Researcher: This site on a bacterial nucleotidyltransferase domain-containing protein sets acidic side chains beside a small nonpolar patch. How does a helical minibinder cover such a surface without burying unpaired charges?

The target is: MKTHLRRLLPHAQVWLFGSRARGDASRRSDFDLAVEPGPHSGKEIEAFEEAILSDAEIIYPVDVVDLGALPTAARAKIMQECLPWTD

The starting binder is: SIRAYKKAARKKLDAYGKEGDKLIKKGKAREVRKIYKKIELLPLELQTEEAIEAYSDSRKIRAKALELLRKGKKKEALKEFDKVYKLAKRVLN

Co-folded model of the target and the binder:
């Protein structure tokens, strides 16, 4: 996943959220990524998600949430449970 | 106003649901994903705790539904996508 991030969204910030961030995920839980787009467009974020979905080596569900598309309360709720994902 | 937003959002929901059904029957998983991401955002604009919880639940149901669709299980996928539609409809009422 991080190869796609560096290639397609080099100026975005990405966090892990949801059950995997809370530590209550099962092996089959979704991998939830919150993206702060910075200068990147919604189309570039869609391209990142498409690259992940097309990658045969990524065997579990991944969902990408564009924080720039969320209303304030929903964004705040997601950010409460976020962990840094990018290095 | 909230009433005006809900009325407009319910109209969009109906249109997205009809288009989504067509795409599911054709097995077009990528287009279905895009439509259902739009459906999920409609009630979220209300910014209530109910709307935020429905958004979280709907994302999980959509992921399951898309996996079923990718496996060719169209009837099962349609039932799961219908849960997302119904959640949005309930919050927007």
């Amino acid at each position: 996943m991080k190869t796609h991030l560096r290639r397609l969204l080099p100026h975005a910030q990405v966090w892990l959220f949801g059950s995997r961030a809370r530590g209550d995920a099962s092996r089959r839980s979704d991998f939830d990524l919150a993206v702060e787009p910075g200068p990147h467009s919604g189309k570039e974020i869609e391209a990142f998600e498409e690259a992940i979905l097309s990658d045969a080596e990524i065997i579990y569900p991944v969902d990408v949430v564009d924080l720039g598309a969320l209303p304030t309360a929903a964004r705040a709720k997601i950010m409460q449970e976020c962990l840094p994902w990018t290095d | 106003s909230i009433r005006a937003y809900k009325k407009a959002a319910r109209k969009k929901l109906d249109a997205y649901g009809k288009e989504g059904d067509k795409l599911i029957k054709k097995g077009k998983a990528r287009e279905v994903r895009k439509i259902y991401k739009k459906i999920e955002l409609l009630p979220l604009e209300l910014q209530t705790e109910e709307a935020i919880e429905a958004y979280s639940d709907s994302r999980k149901i959509r992921a399951k539904a898309l996996e079923l669709l990718r496996k060719g299980k169209k009837k099962e996928a349609l039932k799961e996508f219908d849960k997302v539609y119904k959640l949005a409809k309930r919050v927007l009422n």

Modeller: The structures and outcomes here all come from computation, and no affinity is measured. Initially, binder helix 2 meets target E49, E50 and D63 with basic side chains, while helix 3 reaches target D32 and D63. Binder L44, Q47, I52 and Y55 lie along the target stretch from L70 to K77.

Researcher: What happens with binder swaps K34N and E45Y in helix 2, plus R62E in helix 3?

Modeller: Predicted binding is sharply reduced, and the mutant has no reliable placement. K34 and E45 only graze the target, whereas R62 pairs with target D63. Reversing that charge could cause repulsion, but the swaps are not separated.

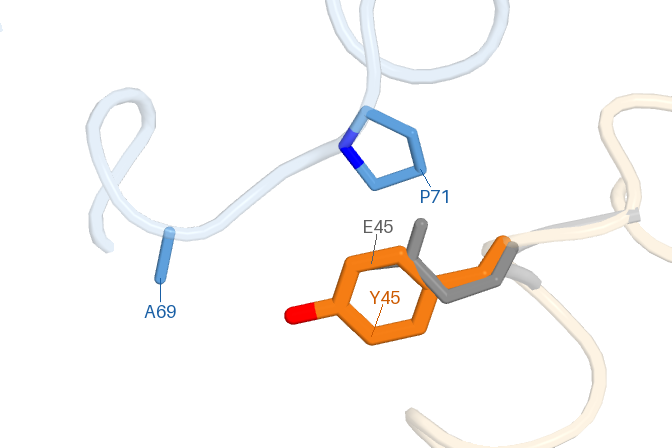
E45Y near target A69 and P71, overlaid on the earlier design's pose, with the old side chain gray, the new one orange and target residues blue. Here and below, any dashes link polar atoms that lie close in one sampled model; the description keeps to bonds found in a majority of the models.

Researcher: And A15K in helix 1 with E31K in helix 2?

Modeller: Predicted binding is essentially unchanged. Neither position touches the target consistently, before or after, so the added positive charge seems to find no partner. The starting binder remains the working design.

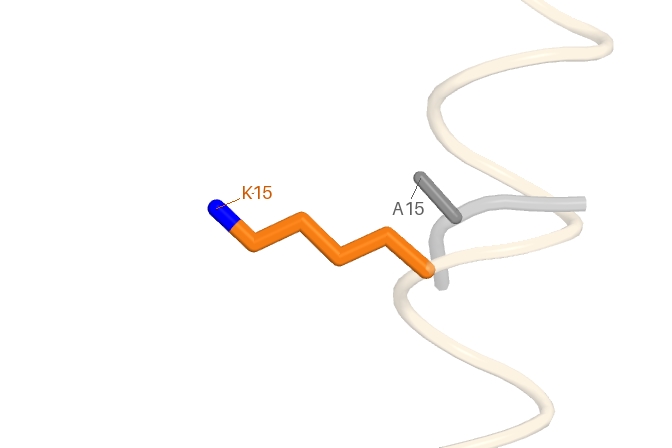
A15K, with no target residue near enough to draw.

Researcher: What about R33F, L41I and Y55F?

Modeller: This mutant is far inferior by the score, and its pose is uncertain. In helix 2, R33 bridges to target E49 and E50, which phenylalanine cannot do, and L41 brushes target A69 and L70. In helix 3, Y55 rests on target L70. Losing the bridges is a plausible cause, though any of the swaps may contribute.

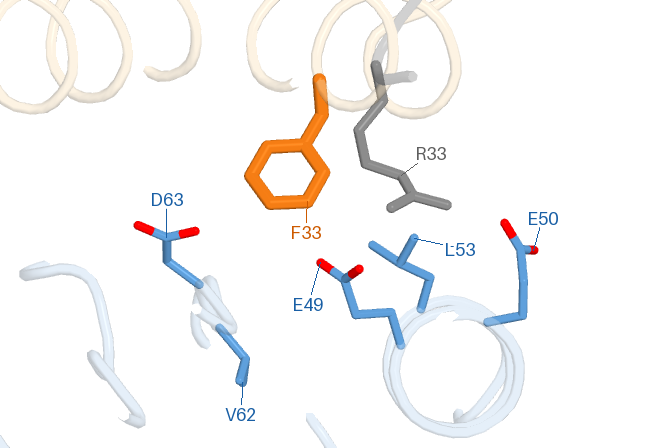
R33F beside target E49, E50, L53, V62 and D63.

Researcher: How does R59K in helix 3 fare?

Modeller: Predicted affinity decreases. Lysine keeps the salt bridges to target D32 and D63 and the packing on F17, but loses V65. Arginine's broad, flat end probably fits this mixed acidic and nonpolar spot better.

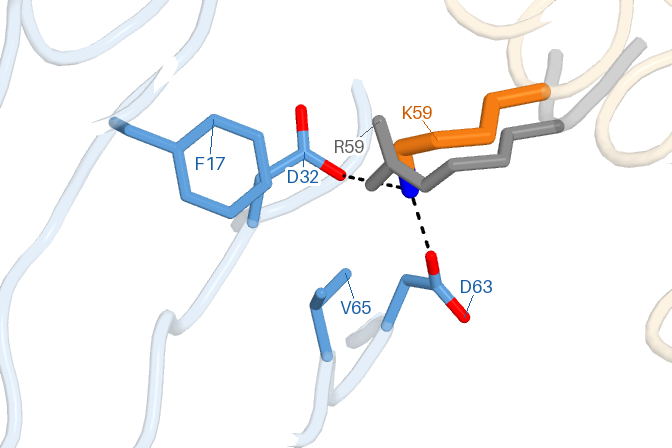
R59K among target F17, D32, D63 and V65.

Researcher: And A63L, further along that helix?

Modeller: Predicted binding is improved. Alanine hardly reaches target D30, while leucine lies against target D30, P61 and D63, apparently filling spare room. This mutant becomes the working design.

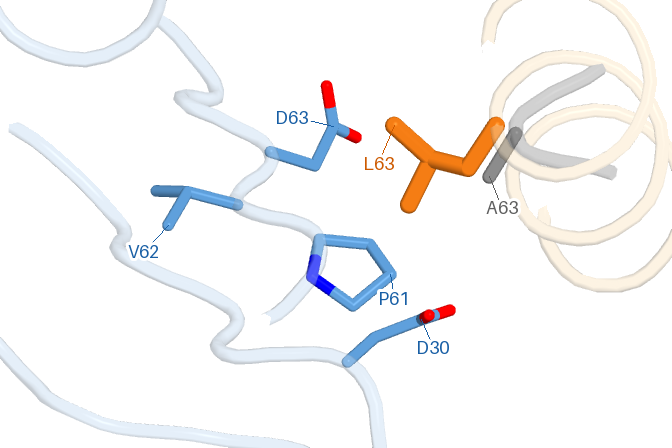
A63L next to target D30, P61, V62 and D63.

Researcher: What does R59K do with that leucine present?

Modeller: Predicted affinity decreases steeply. Lysine still bridges to target D32 and D63 and now packs against D63, but loses both F17 and V65. Binder Y55 also leaves target L70. In both backgrounds, charge alone seems insufficient to replace arginine.

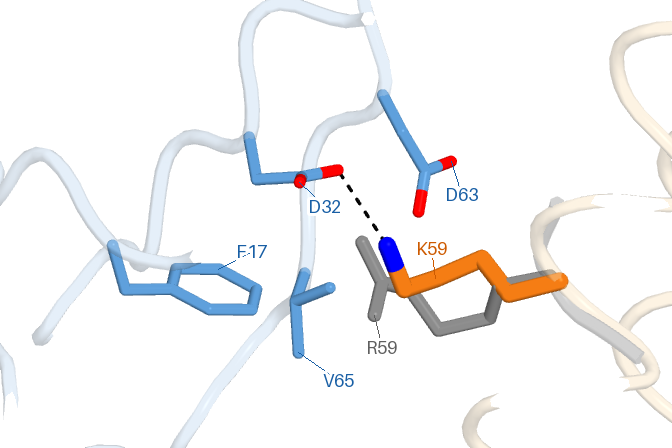
R59K with target F17, D32, D63 and V65.

Researcher: What about K34R and L44V, both in helix 2?

Modeller: The mutant is superior by the score and becomes the working design. The contacts do not readily explain why. K34 bridges to target E50 in this background, whereas R34 only skims E46. Valine keeps leucine's contact with target P71 but gives up A74. Binder E45 now packs on P71, so the helix may settle differently, but neither swap can be credited alone.

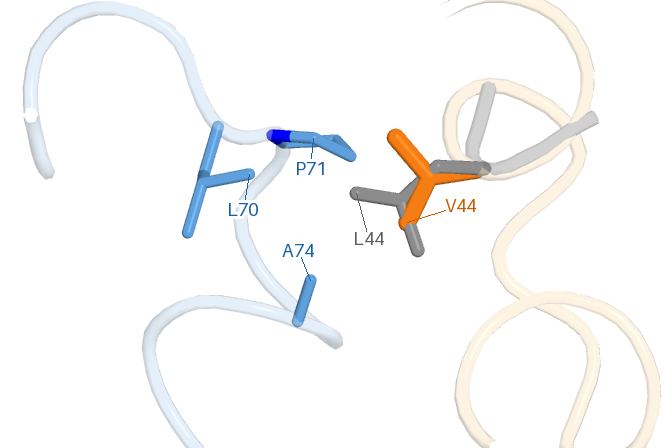
L44V near target L70, P71 and A74.

Researcher: Suppose L41A, Q47M and L63D come together?

Modeller: Predicted binding is greatly reduced, with no dependable pose. L41 makes only glancing contact, but Q47, in the loop between helices 2 and 3, hydrogen-bonds to the backbone of target T72 and A73. A methionine side chain is poorly suited to that. L63D also replaces leucine with an acid beside target D30 and D63. Either change could be responsible.

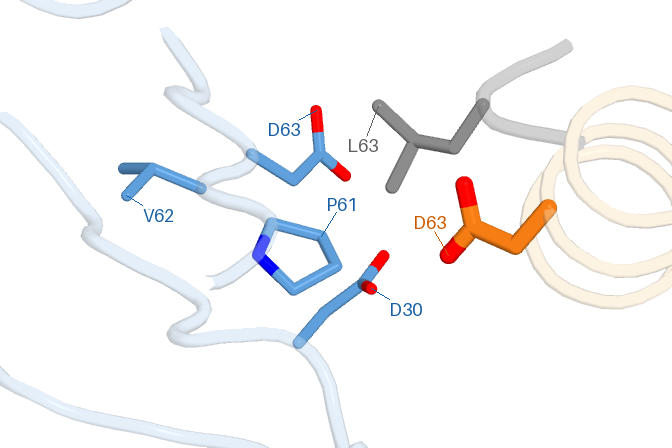
L63D facing target D30, P61, V62 and D63.

Researcher: And E45M, Q47E and S56M?

Modeller: Predicted affinity increases, making this the working design. M45 packs on target P71 as glutamate does, but without a charge. E47 retains glutamine's packing on target P71 and A73 and its bonds to the T72 and A73 backbone. In helix 3, M56 reaches target I78, where serine has no lasting contact. Binder K60 gains bridges to target D30 and D32, while R33 loses its packing on target E49. Better nonpolar coverage may help, though the gain belongs to the combination.

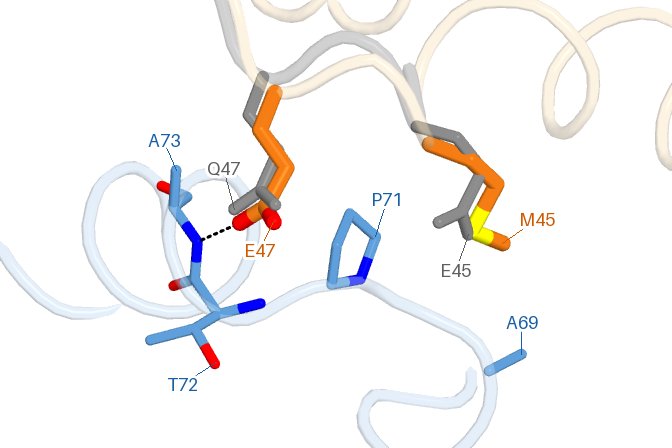
Q47E and E45M around target A69, P71, T72 and A73.

Researcher: What does R33P do?

Modeller: It is inferior by the score. Arginine bridges to target E49 and E50 and leans on L53, while proline holds none of these and may also distort helix 2. A new contact between binder M56 and target K77 evidently does not compensate.

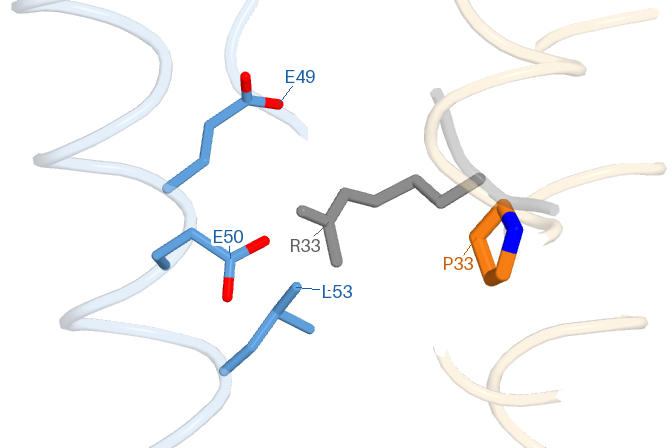
R33P opposite target E49, E50 and L53.

Researcher: And Y55V?

Modeller: Predicted binding is reduced by a wide margin. Tyrosine lies against target L70, which the shorter valine fails to reach steadily. Binder E47 loses its packing on target A73 and K60 loses its bridges, although R33 regains packing on target E49. The large ring may help seat the whole binder.

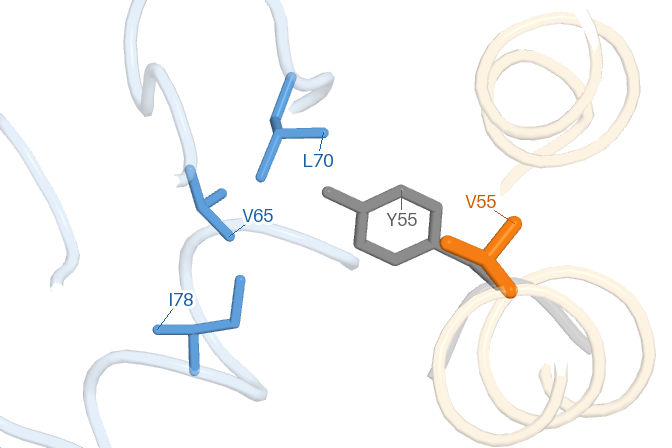
Y55V near target V65, L70 and I78.

Researcher: How about R62S?

Modeller: Predicted affinity decreases. Serine cannot replace the salt bridge to target D63. Binder R33 picks up D63 but abandons target E50 and L53, and binder R70 moves against L53. The rearrangement seems to leave the loss unrepaired.

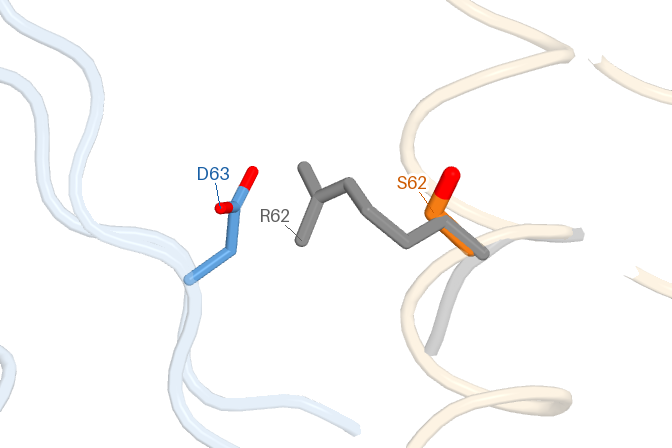
R62S with target D63.

Researcher: And R62I at the same position?

Modeller: Predicted binding is reduced here too. Isoleucine makes no steady target contact, and binder E47 loses its packing on target A73. Since both a small polar residue and a nonpolar one fall short, the position probably needs arginine's reach and charge.

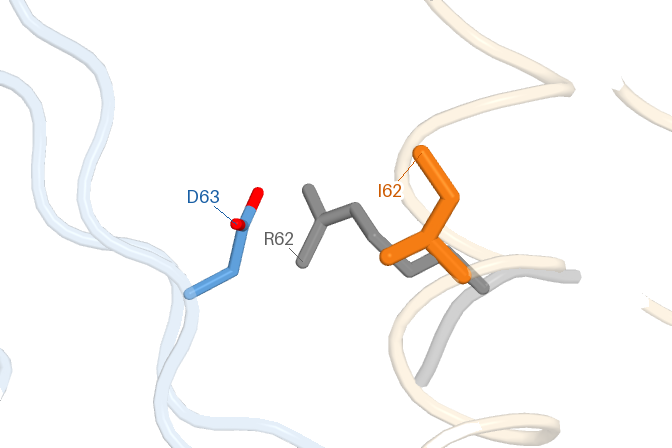
R62I with target D63.

Researcher: What happens with R33M, E47L and I52R?

Modeller: The mutant is markedly inferior by the score. M33 packs on target E49 and L53 but forms no salt bridges. L47 keeps only target P71, losing A73 and the backbone bonds. In helix 3, R52 touches target A73, A74 and K77 as isoleucine does, but brings positive charge near that lysine. Binder R30 gains contact with target L53. Each swap has a possible cost, and their shares are unknown.

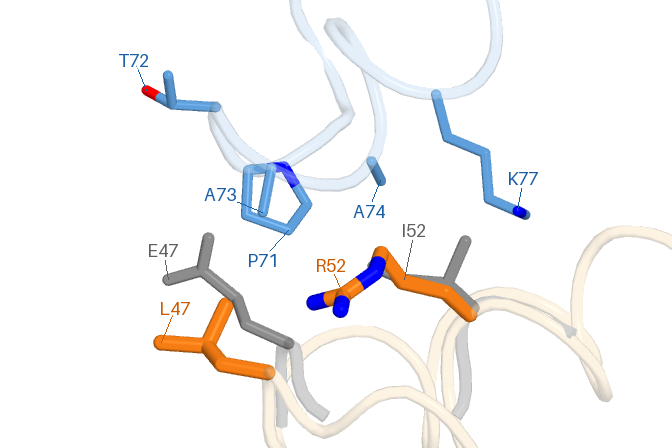
I52R and E47L along target P71, T72, A73, A74 and K77.

Researcher: And V44M with K60R?

Modeller: There is a large decrease in predicted affinity. M44 keeps target P71 and adds A74, but binder I52 loses A74, perhaps through crowding. R60 holds neither of lysine's bridges to target D30 and D32, despite carrying the same charge. Binder R33 regains packing on target E49. Either swap could account for the drop.

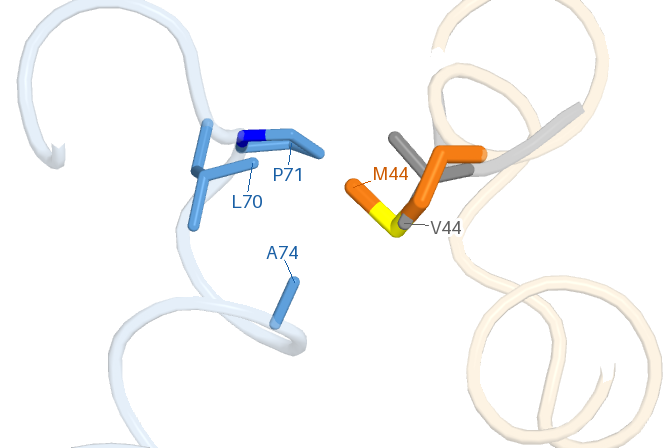
V44M beside target L70, P71 and A74.

Researcher: What about E47W?

Modeller: Predicted binding is strongly reduced. Tryptophan still touches target P71 but loses the packing on A73 and the hydrogen bonds to the T72 and A73 backbone. Glutamine and glutamate both offer a side-chain oxygen that can accept such bonds, which the bulky ring lacks.

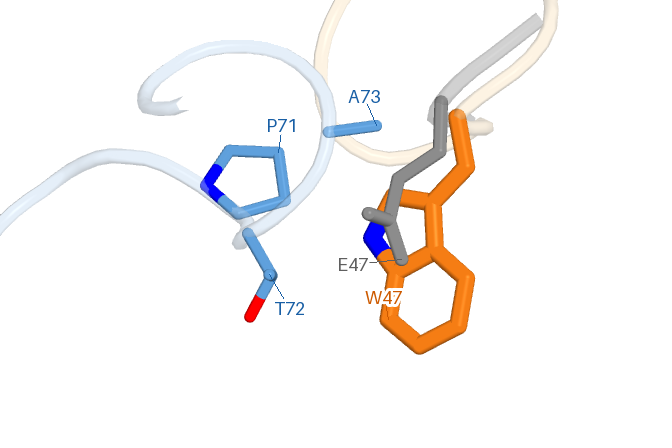
E47W against target P71, T72 and A73.

Researcher: Which design is best overall?

Modeller: The one carrying K34R, L44V, E45M, Q47E, S56M and A63L. It is far superior to the start by the score, with a confidently predicted interface in which binder R34 does bridge to target E50.

Its sequence is: SIRAYKKAARKKLDAYGKEGDKLIKKGKAREVRRIYKKIELLPVMLETEEAIEAYMDSRKIRLKALELLRKGKKKEALKEFDKVYKLAKRVLN

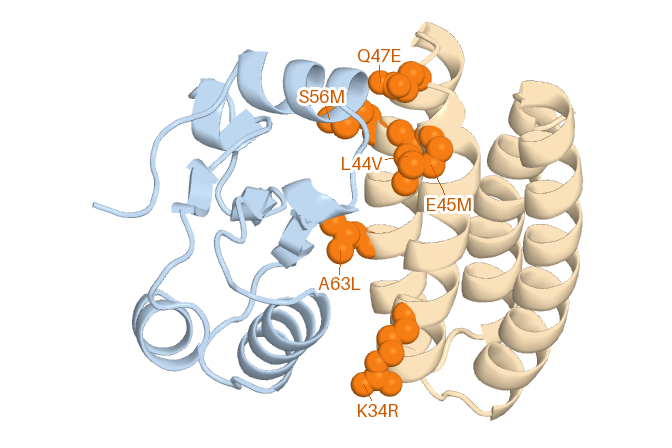
The final complex, with the target pale blue, the binder pale orange and side chains that differ from the start as orange spheres.

Researcher: So what does this target want from a binder?

Modeller: The predictions favor long basic side chains facing its acids: binder R33 at target E49 and E50, R59 at D32 and D63, and R62 at D63. Position 59 prefers arginine, which also covers target F17 and V65. Binder R34, K37 and K60 complete the network, though none is tested alone.

They also favor a hydrogen-bond acceptor at binder position 47 for the target T72 and A73 backbone, a large ring at 55 against target L70, and leucine at 63 against target D30 and D63. With less direct evidence, nonpolar V44, M45, I52 and M56 suit the target surface from P71 to I78.

The changes to avoid are removing the basic side chains at binder 33 or 62, shrinking 55 to valine, putting a bulky nonpolar group at 47, and assuming that lysine and arginine are interchangeable.